The surface this binder covers is the end of one helix, the short loop that follows it, and a neighbouring patch near the C-terminus of the chain. It mixes acidic and basic side chains with small polar ones and an exposed leucine. The target is a DUF86 domain-containing protein from Nitrobacteraceae, and the sequence used here may be just one domain of it.

Target sequence: MMSWSFELPTAPLPSVAERFSHIHEKICLISSEIDGRTCVDLTTDKYTCVALERMFEIIGIASNYIPYEIKIHEANVDWQAISEMSDRLEDVLIRVEPDTLLHWARDLMPPLEQCAERRRSKE

The binder is a nanobody (VHH) of 114 residues, numbered sequentially along the chain rather than by an antibody scheme.

Starting binder: QVQLVESGGGLVQAEGSLRLSCLVSGDTSGILSMGWYRQAPGKQREFVARITDSGDTFYADSVRGRFTISKDNSKKTLYLQMGSLQPEDTAVYYCRLSSYRSYWGQGTQVTVSS

A model of the two together, with the target as the first chain:
């Protein structure tokens, strides 16, 4: 009996440097949108809030793939808080409050942005 | 390739004023936001002000009413007019252009003495 099978396409896994490039890109987009905005302003802008949640989610997922040996050398980054952010975002049925989005952007992202800038793929 | 050169920093007495300039060169197509950030010794870099391509402006609470951001597209220059300066405004001020990536200048020192 001859059998046949489908060859499914495969994609290479991102390198650590590529994951930092993804993190850096999303942080840049977040800051371009959210810096200087207020909780009241964001409360009336639901589409932006959902887009921001997705960008933070991408950051959280990429961060989970960063090796522990790298994380211990980046003490300025609050990796525990990033993990907690990622856990919070797993519940896609509950929107993140605007003040939480602002907190993540203002307090959590800047050290991670600096780390990612140093470690991202360069052209 | 985008390059940013800040100028206008210096030493100033409390309640004084300074105007920072950021000369932009290179291809700025696709830039979503232009702004100023600052970093004092031992602190994280913090947002000061930004202006969007459409001209909307945003400010950190600590500078609202005292600082004014503006741009001159013909001169490819971003400005920060700083008034009523206080010692806590002392920092290195960085120009930033951002979209899918950020471009940063090298910074200009602002020192406000009491």
């Amino acid at each position: 009996m001859m059998s046949w099978s489908f060859e499914l396409p495969t994609a290479p896994l991102p390198s650590v440097a590529e994951r930092f490039s993804h993190i850096h890109e999303k942080i840049c987009l977040i800051s371009s949108e959210i810096d200087g905005r207020t909780c009241v302003d964001l409360t009336t802008d639901k589409y932006t809030c959902v887009a921001l949640e997705r960008m933070f989610e991408i950051i959280g997922i990429a961060s989970n793939y960063i090796p522990y040996e790298i994380k211990i050398h980046e003490a300025n980054v609050d990796w525990q808080a990033i993990s907690e952010m990622s856990d919070r975002l797993e519940d896609v049925l509950i929107r993140v409050e605007p003040d939480t989005l602002l907190h993540w952007a203002r307090d959590l992202m800047p050290p991670l942005e600096q780390c990612a800038e140093r470690r991202r793929s360069k052209e | 390739q985008v390059q940013l050169v800040e100028s206008g920093g210096g030493l100033v007495q409390a309640e004084g004023s300074l105007r920072l300039s950021c000369l932009v060169s290179g291809d700025t197509s696709g830039i979503l936001s232009m702004g100023w950030y600052r970093q004092a010794p031992g602190k994280q870099r913090e947002f000061v002000a930004r202006i969007t391509d459409s001209g909307d402006t945003f400010y950190a609470d600590s500078v609202r009413g005292r600082f004014t951001i503006s741009k001159d597209n013909s001169k490819k220059t971003l400005y920060l007019q700083m008034g009523s300066l206080q010692p806590e405004d002392t920092a290195v001020y960085y120009c930033r252009l951002s979209s899918y990536r950020s471009y940063w200048g090298q910074g200009t020192q602002v020192t406000v003495s009491s």

Every structure and outcome discussed here is computed, and none is measured.

In the starting model, the binder's CDR3 lies along the target helix, around E25 to S32. CDR2 and the framework residues Y37 and F47 meet the end of the helix and the loop, which runs through target D35, G36 and R37. Binder R96, in CDR3, hydrogen-bonds to target S31 and forms a salt bridge with E113. Each design is made from the running best and compared with it, beginning with this starting binder. Edits always refer to binder residues.

We begin with R50Y+S99D. R50, in CDR2, hydrogen-bonds to the backbone of target S32, E33 and D35 and rests against E33 and D35. S99, in CDR3, only grazes target E25, C28, L29 and S32. Our model estimates that the pair greatly diminishes binding. The variant cannot be placed reliably, so there are no new contacts to read. Removing a positive charge and adding a negative one plausibly suits this acidic stretch poorly, but the design cannot tell us which edit matters more.

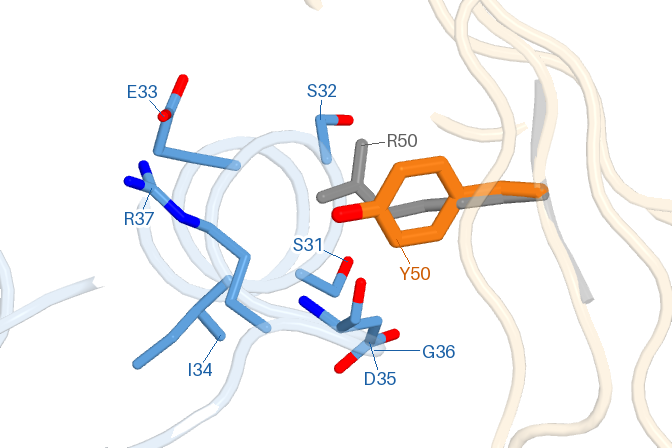
R50Y, with the variant laid onto the earlier pose near target S31 to R37, showing the old side chain in gray, the new one in orange and target residues in blue. These views use one predicted model apiece and draw its polar contacts as dashes; some don't hold up in repeat predictions, and the text doesn't count them.

Next is S99Y on its own, replacing the serine that skims the target helix around L29 and S32. Adding S99Y to the binder should make binding much weaker. The model finds no dependable arrangement of the two chains. A likely explanation is lack of room: a residue with few contacts can still sit too close to the target to accept an aromatic ring.

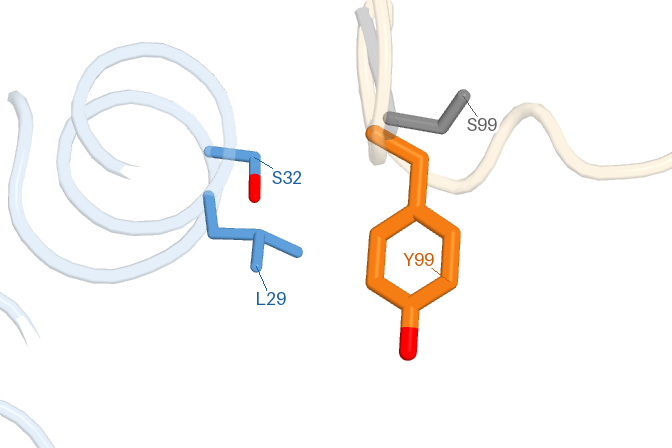
S99Y beside target L29 and S32.

F58Y+Y100R changes two aromatic residues. F58, in CDR2, lies against target G36 and R37, while Y100, in CDR3, lies against target E25 and L29. Variant F58Y+Y100R is predicted to be strongly affinity-lowering, and its position on the target is uncertain. One edit adds a hydroxyl to a ring, and the other trades a ring for a flexible, charged chain. Either could disturb the fit, and this pair does not separate them.

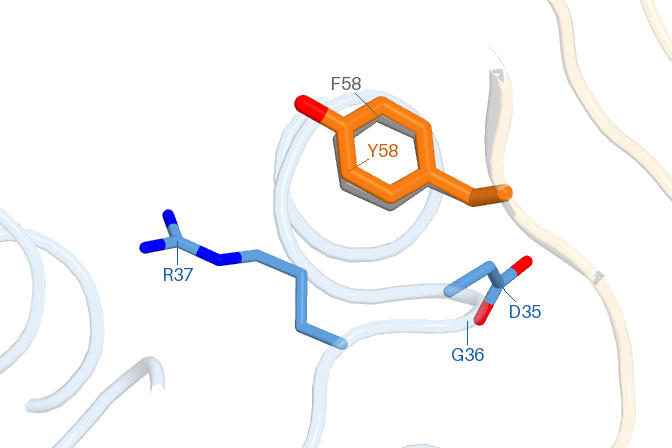
F58Y, with the variant laid onto the earlier pose near target D35, G36 and R37.

R50H puts a histidine in place of the arginine that bonds to the backbone of target S32, E33 and D35. Our model estimates that R50H sharply diminishes binding, and it offers no trustworthy complex. Consider the chemistry of a helix's C-terminal end, where backbone carbonyls are left without their usual partners. Arginine is long, positive and able to donate hydrogen bonds in several directions. Histidine is shorter and mostly neutral, so it probably cannot serve the same carbonyls.

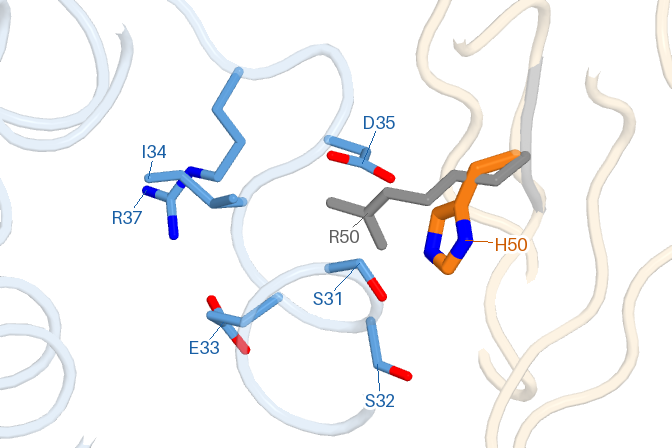
R50H, with the variant laid onto the earlier pose near target S31 to D35 and R37.

Now Y100R comes alone, replacing the ring that covers target E25 and L29. Adding Y100R to the binder should make binding far weaker. The model again fails to settle on a binding mode. Arginine might seem a natural partner for E25, but the broad face of tyrosine appears to matter more than a possible charge pair. Since this edit is damaging by itself, the earlier double edit tells us little about F58Y.

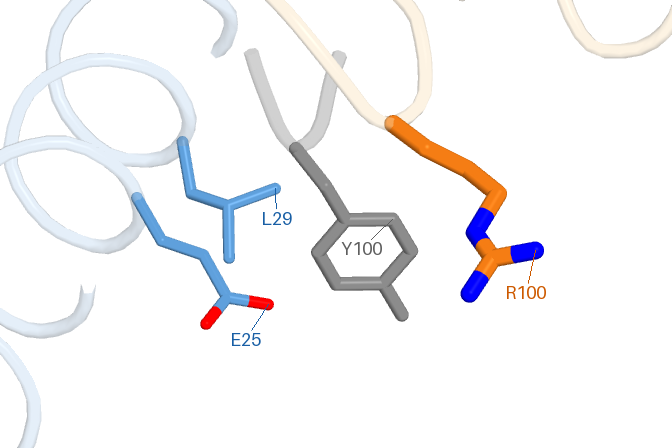
Y100R, with the variant laid onto the earlier pose near target E25 and L29.

R50E reverses the charge of the residue that reaches the target's helix end and rests against E33 and D35. Variant R50E is predicted to be strongly affinity-lowering, with no reliable placement. Glutamate cannot normally donate hydrogen bonds to backbone carbonyls, and it would bring negative charge close to two acidic side chains. As with histidine, losing arginine's reach and donor groups is the likely common cause.

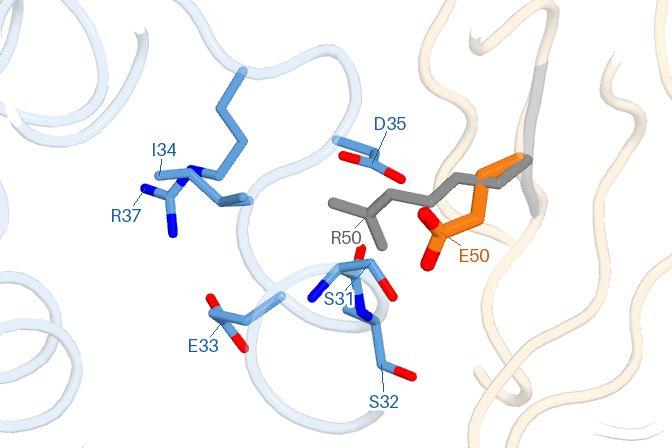
R50E, with the variant laid onto the earlier pose near target S31 to D35 and R37.

Y100L offers a branched hydrophobic side chain where tyrosine meets target E25 and L29. Our model estimates that Y100L diminishes binding. The resulting pose is too uncertain for its contacts to be read. Leucine is a reasonable neighbour for another leucine, but it lacks both the flat ring and the hydroxyl, which suggests that hydrophobicity alone is not enough here.

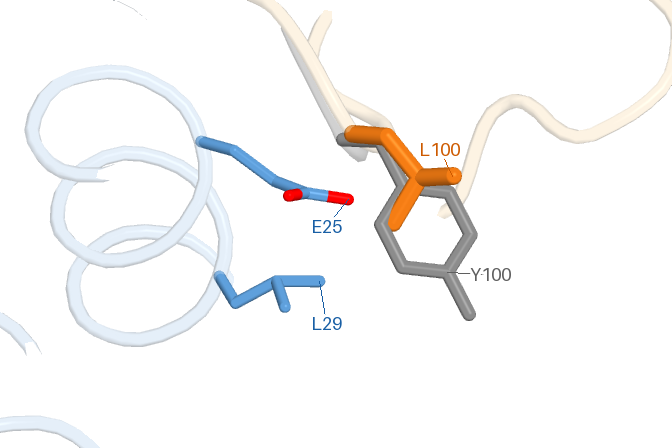
Y100L beside target E25 and L29.

S33R moves us to CDR1, where the binder's S33 sits against target S32. Adding S33R to the binder should make binding much weaker, and the model gives no convincing docked structure. Although target E33 is nearby, a contact between two serines probably leaves little space for an arginine. The new charge might also be unwelcome near the binder's own R50.

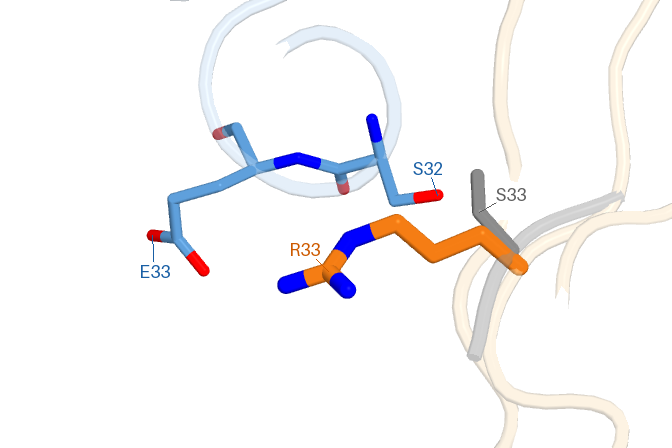
S33R, with the variant laid onto the earlier pose near target S32 and E33.

Y59W enlarges a CDR2 residue that only brushes target G36. Variant Y59W is predicted to be roughly affinity-preserving. Tryptophan makes the same marginal contact, so the side chain probably lies mostly outside the interface, where a larger ring has little to gain or disturb. The edit is not carried forward.

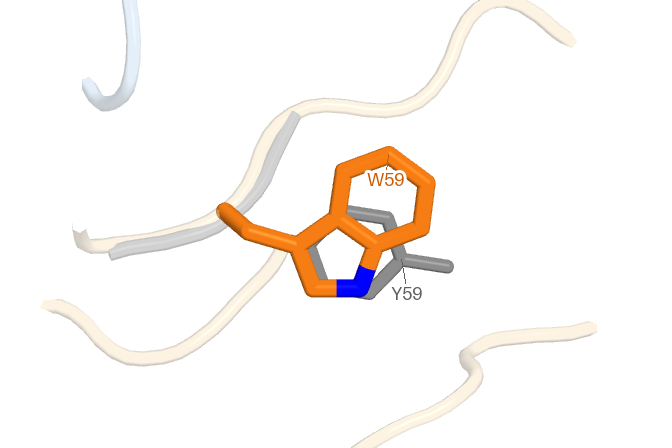
Y59W, with no target residue close enough to be drawn.

S33N+F58H alters both the serine next to target S32 and the phenylalanine lying on target G36 and R37. Our model estimates that the combination greatly diminishes binding, and it cannot position the variant with confidence. Asparagine may crowd the serine site, as arginine may have done, while histidine offers the loop a smaller, more polar ring. Neither edit is tested alone, so the responsibility stays unassigned. The starting binder remains the running best.

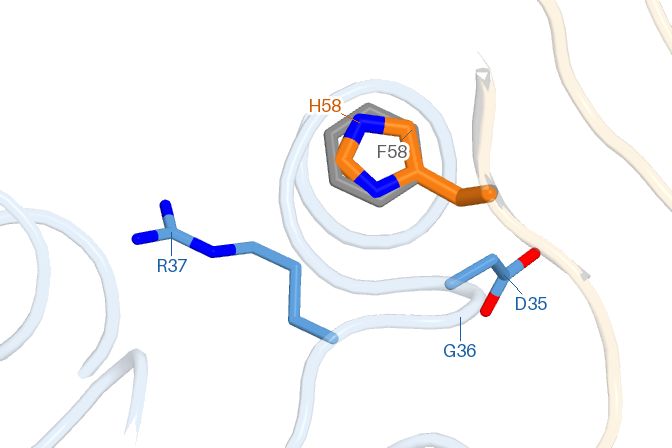
F58H, with the variant laid onto the earlier pose near target D35, G36 and R37.

S98T+S102A changes two CDR3 serines. S98 hydrogen-bonds to target S32, and S102 lightly touches target H24, C28 and E113. Adding S98T+S102A to the binder should make binding tighter. T98 gives up that hydrogen bond and nestles against target C28, while binder S33 gains a hydrogen bond to target S32. A102 stays at the margin, now also grazing target E117. A slightly less polar surface may suit this part of the helix, though neither edit can take the credit alone. Both are carried forward in the new running best.

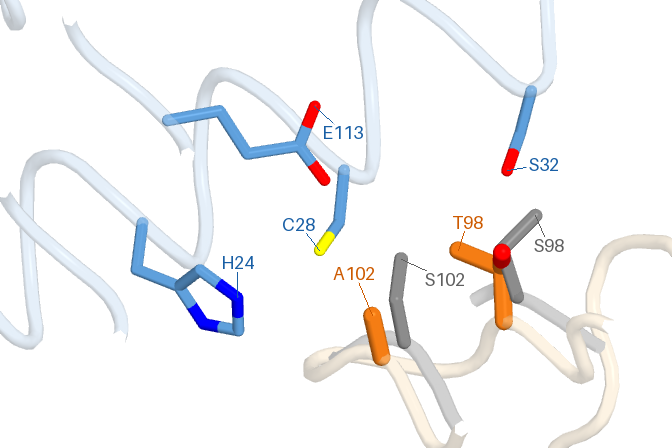
S98T and S102A beside target H24, C28, S32 and E113.

R101T replaces a CDR3 arginine that lies against target R120, positive charge beside positive charge. Variant R101T is predicted to be affinity-enhancing. T101 hydrogen-bonds to R120, although the bond between binder S33 and target S32 disappears. The likely gain comes from exchanging a repulsion for a favourable polar contact, so it pays to look for like charges facing each other across an interface. R101T joins the running best.

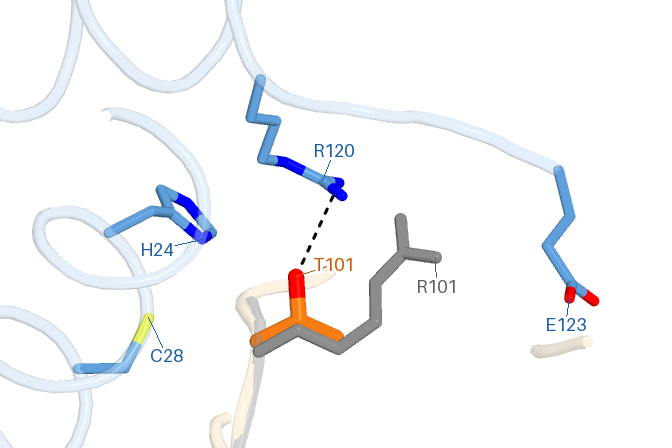
R101T beside target H24, C28, R120 and E123.

S99G removes the side chain from a residue that, in the running best, just skims target C28 and L29. Our model estimates that S99G boosts binding. The backbone of G99 now hydrogen-bonds to the backbone of target L29. Elsewhere, binder Y37 gains a hydrogen bond to target S31, R96 gains a salt bridge with target D35, and Y100 gains close contact with target L29.

Some contacts go: binder L32 leaves target S32, binder R45 loses a salt bridge with target E117, and T98 leaves target C28. Glycine probably lets CDR3 settle closer to the helix, shifting the rest of the interface with it. That would also fit the poor prediction for tyrosine here. S99G is kept in the running best.

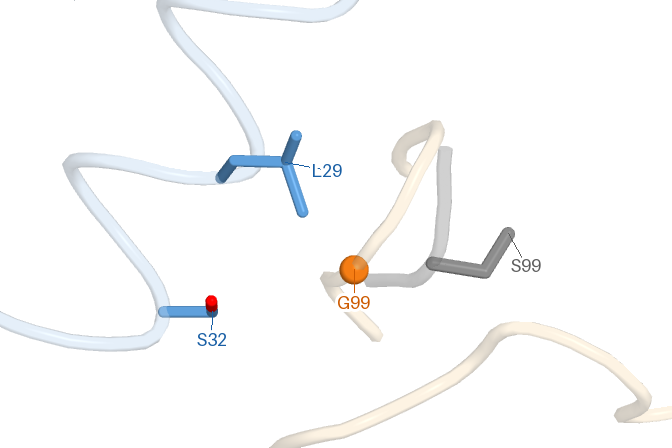
S99G beside target L29 and S32.

G99L places a leucine at the position whose backbone bonds to target L29. Adding G99L to the binder should make binding far weaker. L99 makes only glancing contact with L29, and the backbone hydrogen bond is gone. So are the contacts that Y37, R96 and Y100 had gained with target S31, D35 and L29, respectively. This reversal supports the inference that bulk at position 99 holds the loop away from the helix.

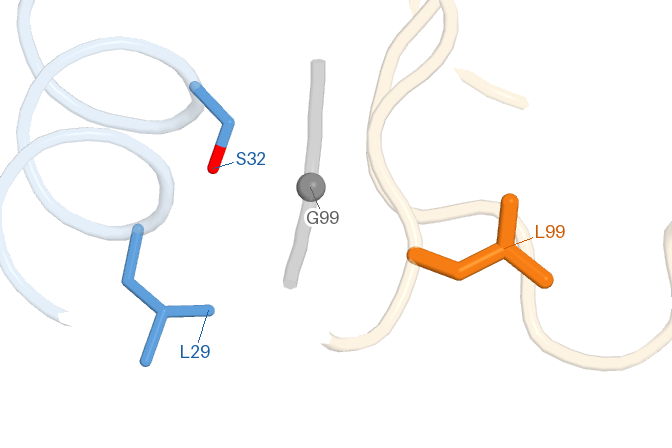
G99L beside target L29 and S32.

R50N tries a neutral amide in place of the arginine that bonds to the backbone of target S32, E33 and D35. Variant R50N is predicted to be strongly affinity-lowering, and no credible pose emerges even with the altered CDR3. Asparagine can donate hydrogen bonds, but it is short and uncharged. Every replacement tried here is consistent with a need for length, donor groups and positive charge together.

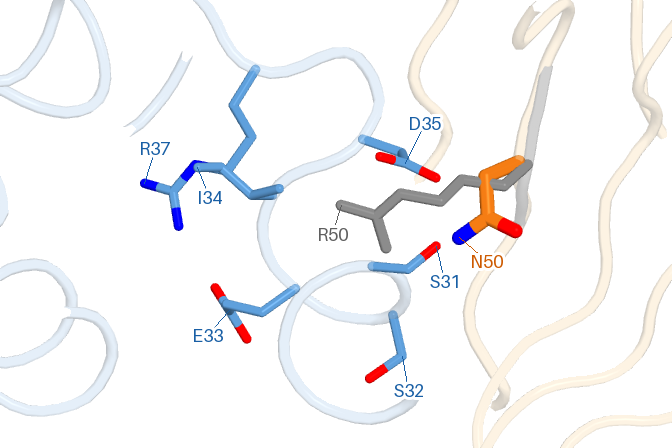
R50N, with the variant laid onto the earlier pose near target S31 to D35 and R37.

Y100L returns, now next to G99, again replacing the ring that lies on target E25 and L29. Our model estimates that Y100L greatly diminishes binding relative to the running best. This time leucine is seen touching the same target residues, so the contacts alone do not explain the drop. Tyrosine may simply cover them better, a reminder that touching a residue differs from fitting it well.

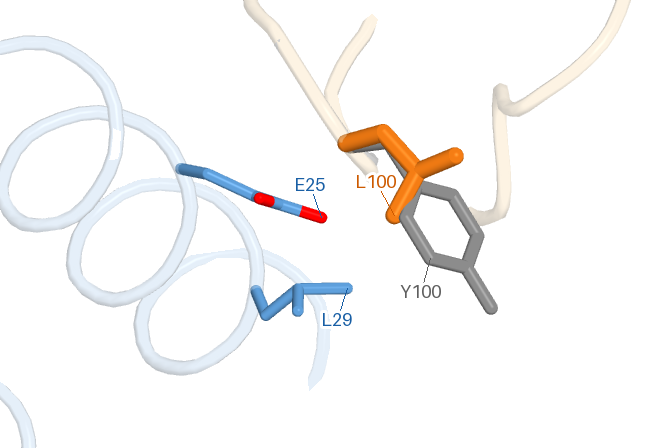
Y100L beside target E25 and L29.

The best design overall is the starting binder with S98T+S99G+R101T+S102A, all in CDR3. It is predicted to bind far better than the start, and its interface is modelled with confidence.

Final binder: QVQLVESGGGLVQAEGSLRLSCLVSGDTSGILSMGWYRQAPGKQREFVARITDSGDTFYADSVRGRFTISKDNSKKTLYLQMGSLQPEDTAVYYCRLTGYTAYWGQGTQVTVSS

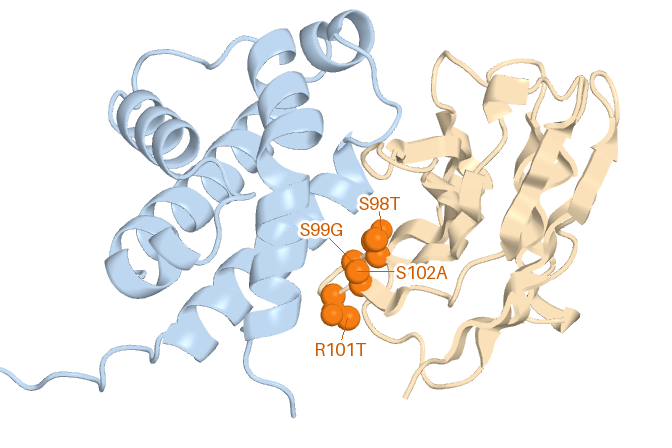
The whole final complex, with the target in pale blue, the binder in pale orange and the side chains that differ from the start as orange spheres.

What does this target want from a binder? The predictions favor arginine at binder position 50, bonding to the backbone at the helix end, and tyrosine at 100, covering target E25 and L29. They favor glycine at 99 for a close backbone approach, and a small polar residue such as threonine at 101, facing target R120. Threonine at 98, which ends up against target S32, and alanine at 102 are supported as a pair, and serine remains the preferred choice at 33.

The rest of the modelled interface rests on binder R96, which reaches target S31, D35 and E113, on Y37, which bonds to target S31 and D35, and on the F47 and F58 rings against the target loop. None of these is edited in isolation, so their importance is inferred from contacts. The predictions argue against bulk at 33 or 99, positive charge at 101, and giving up R50 or Y100, while a larger ring at 59 appears to offer nothing.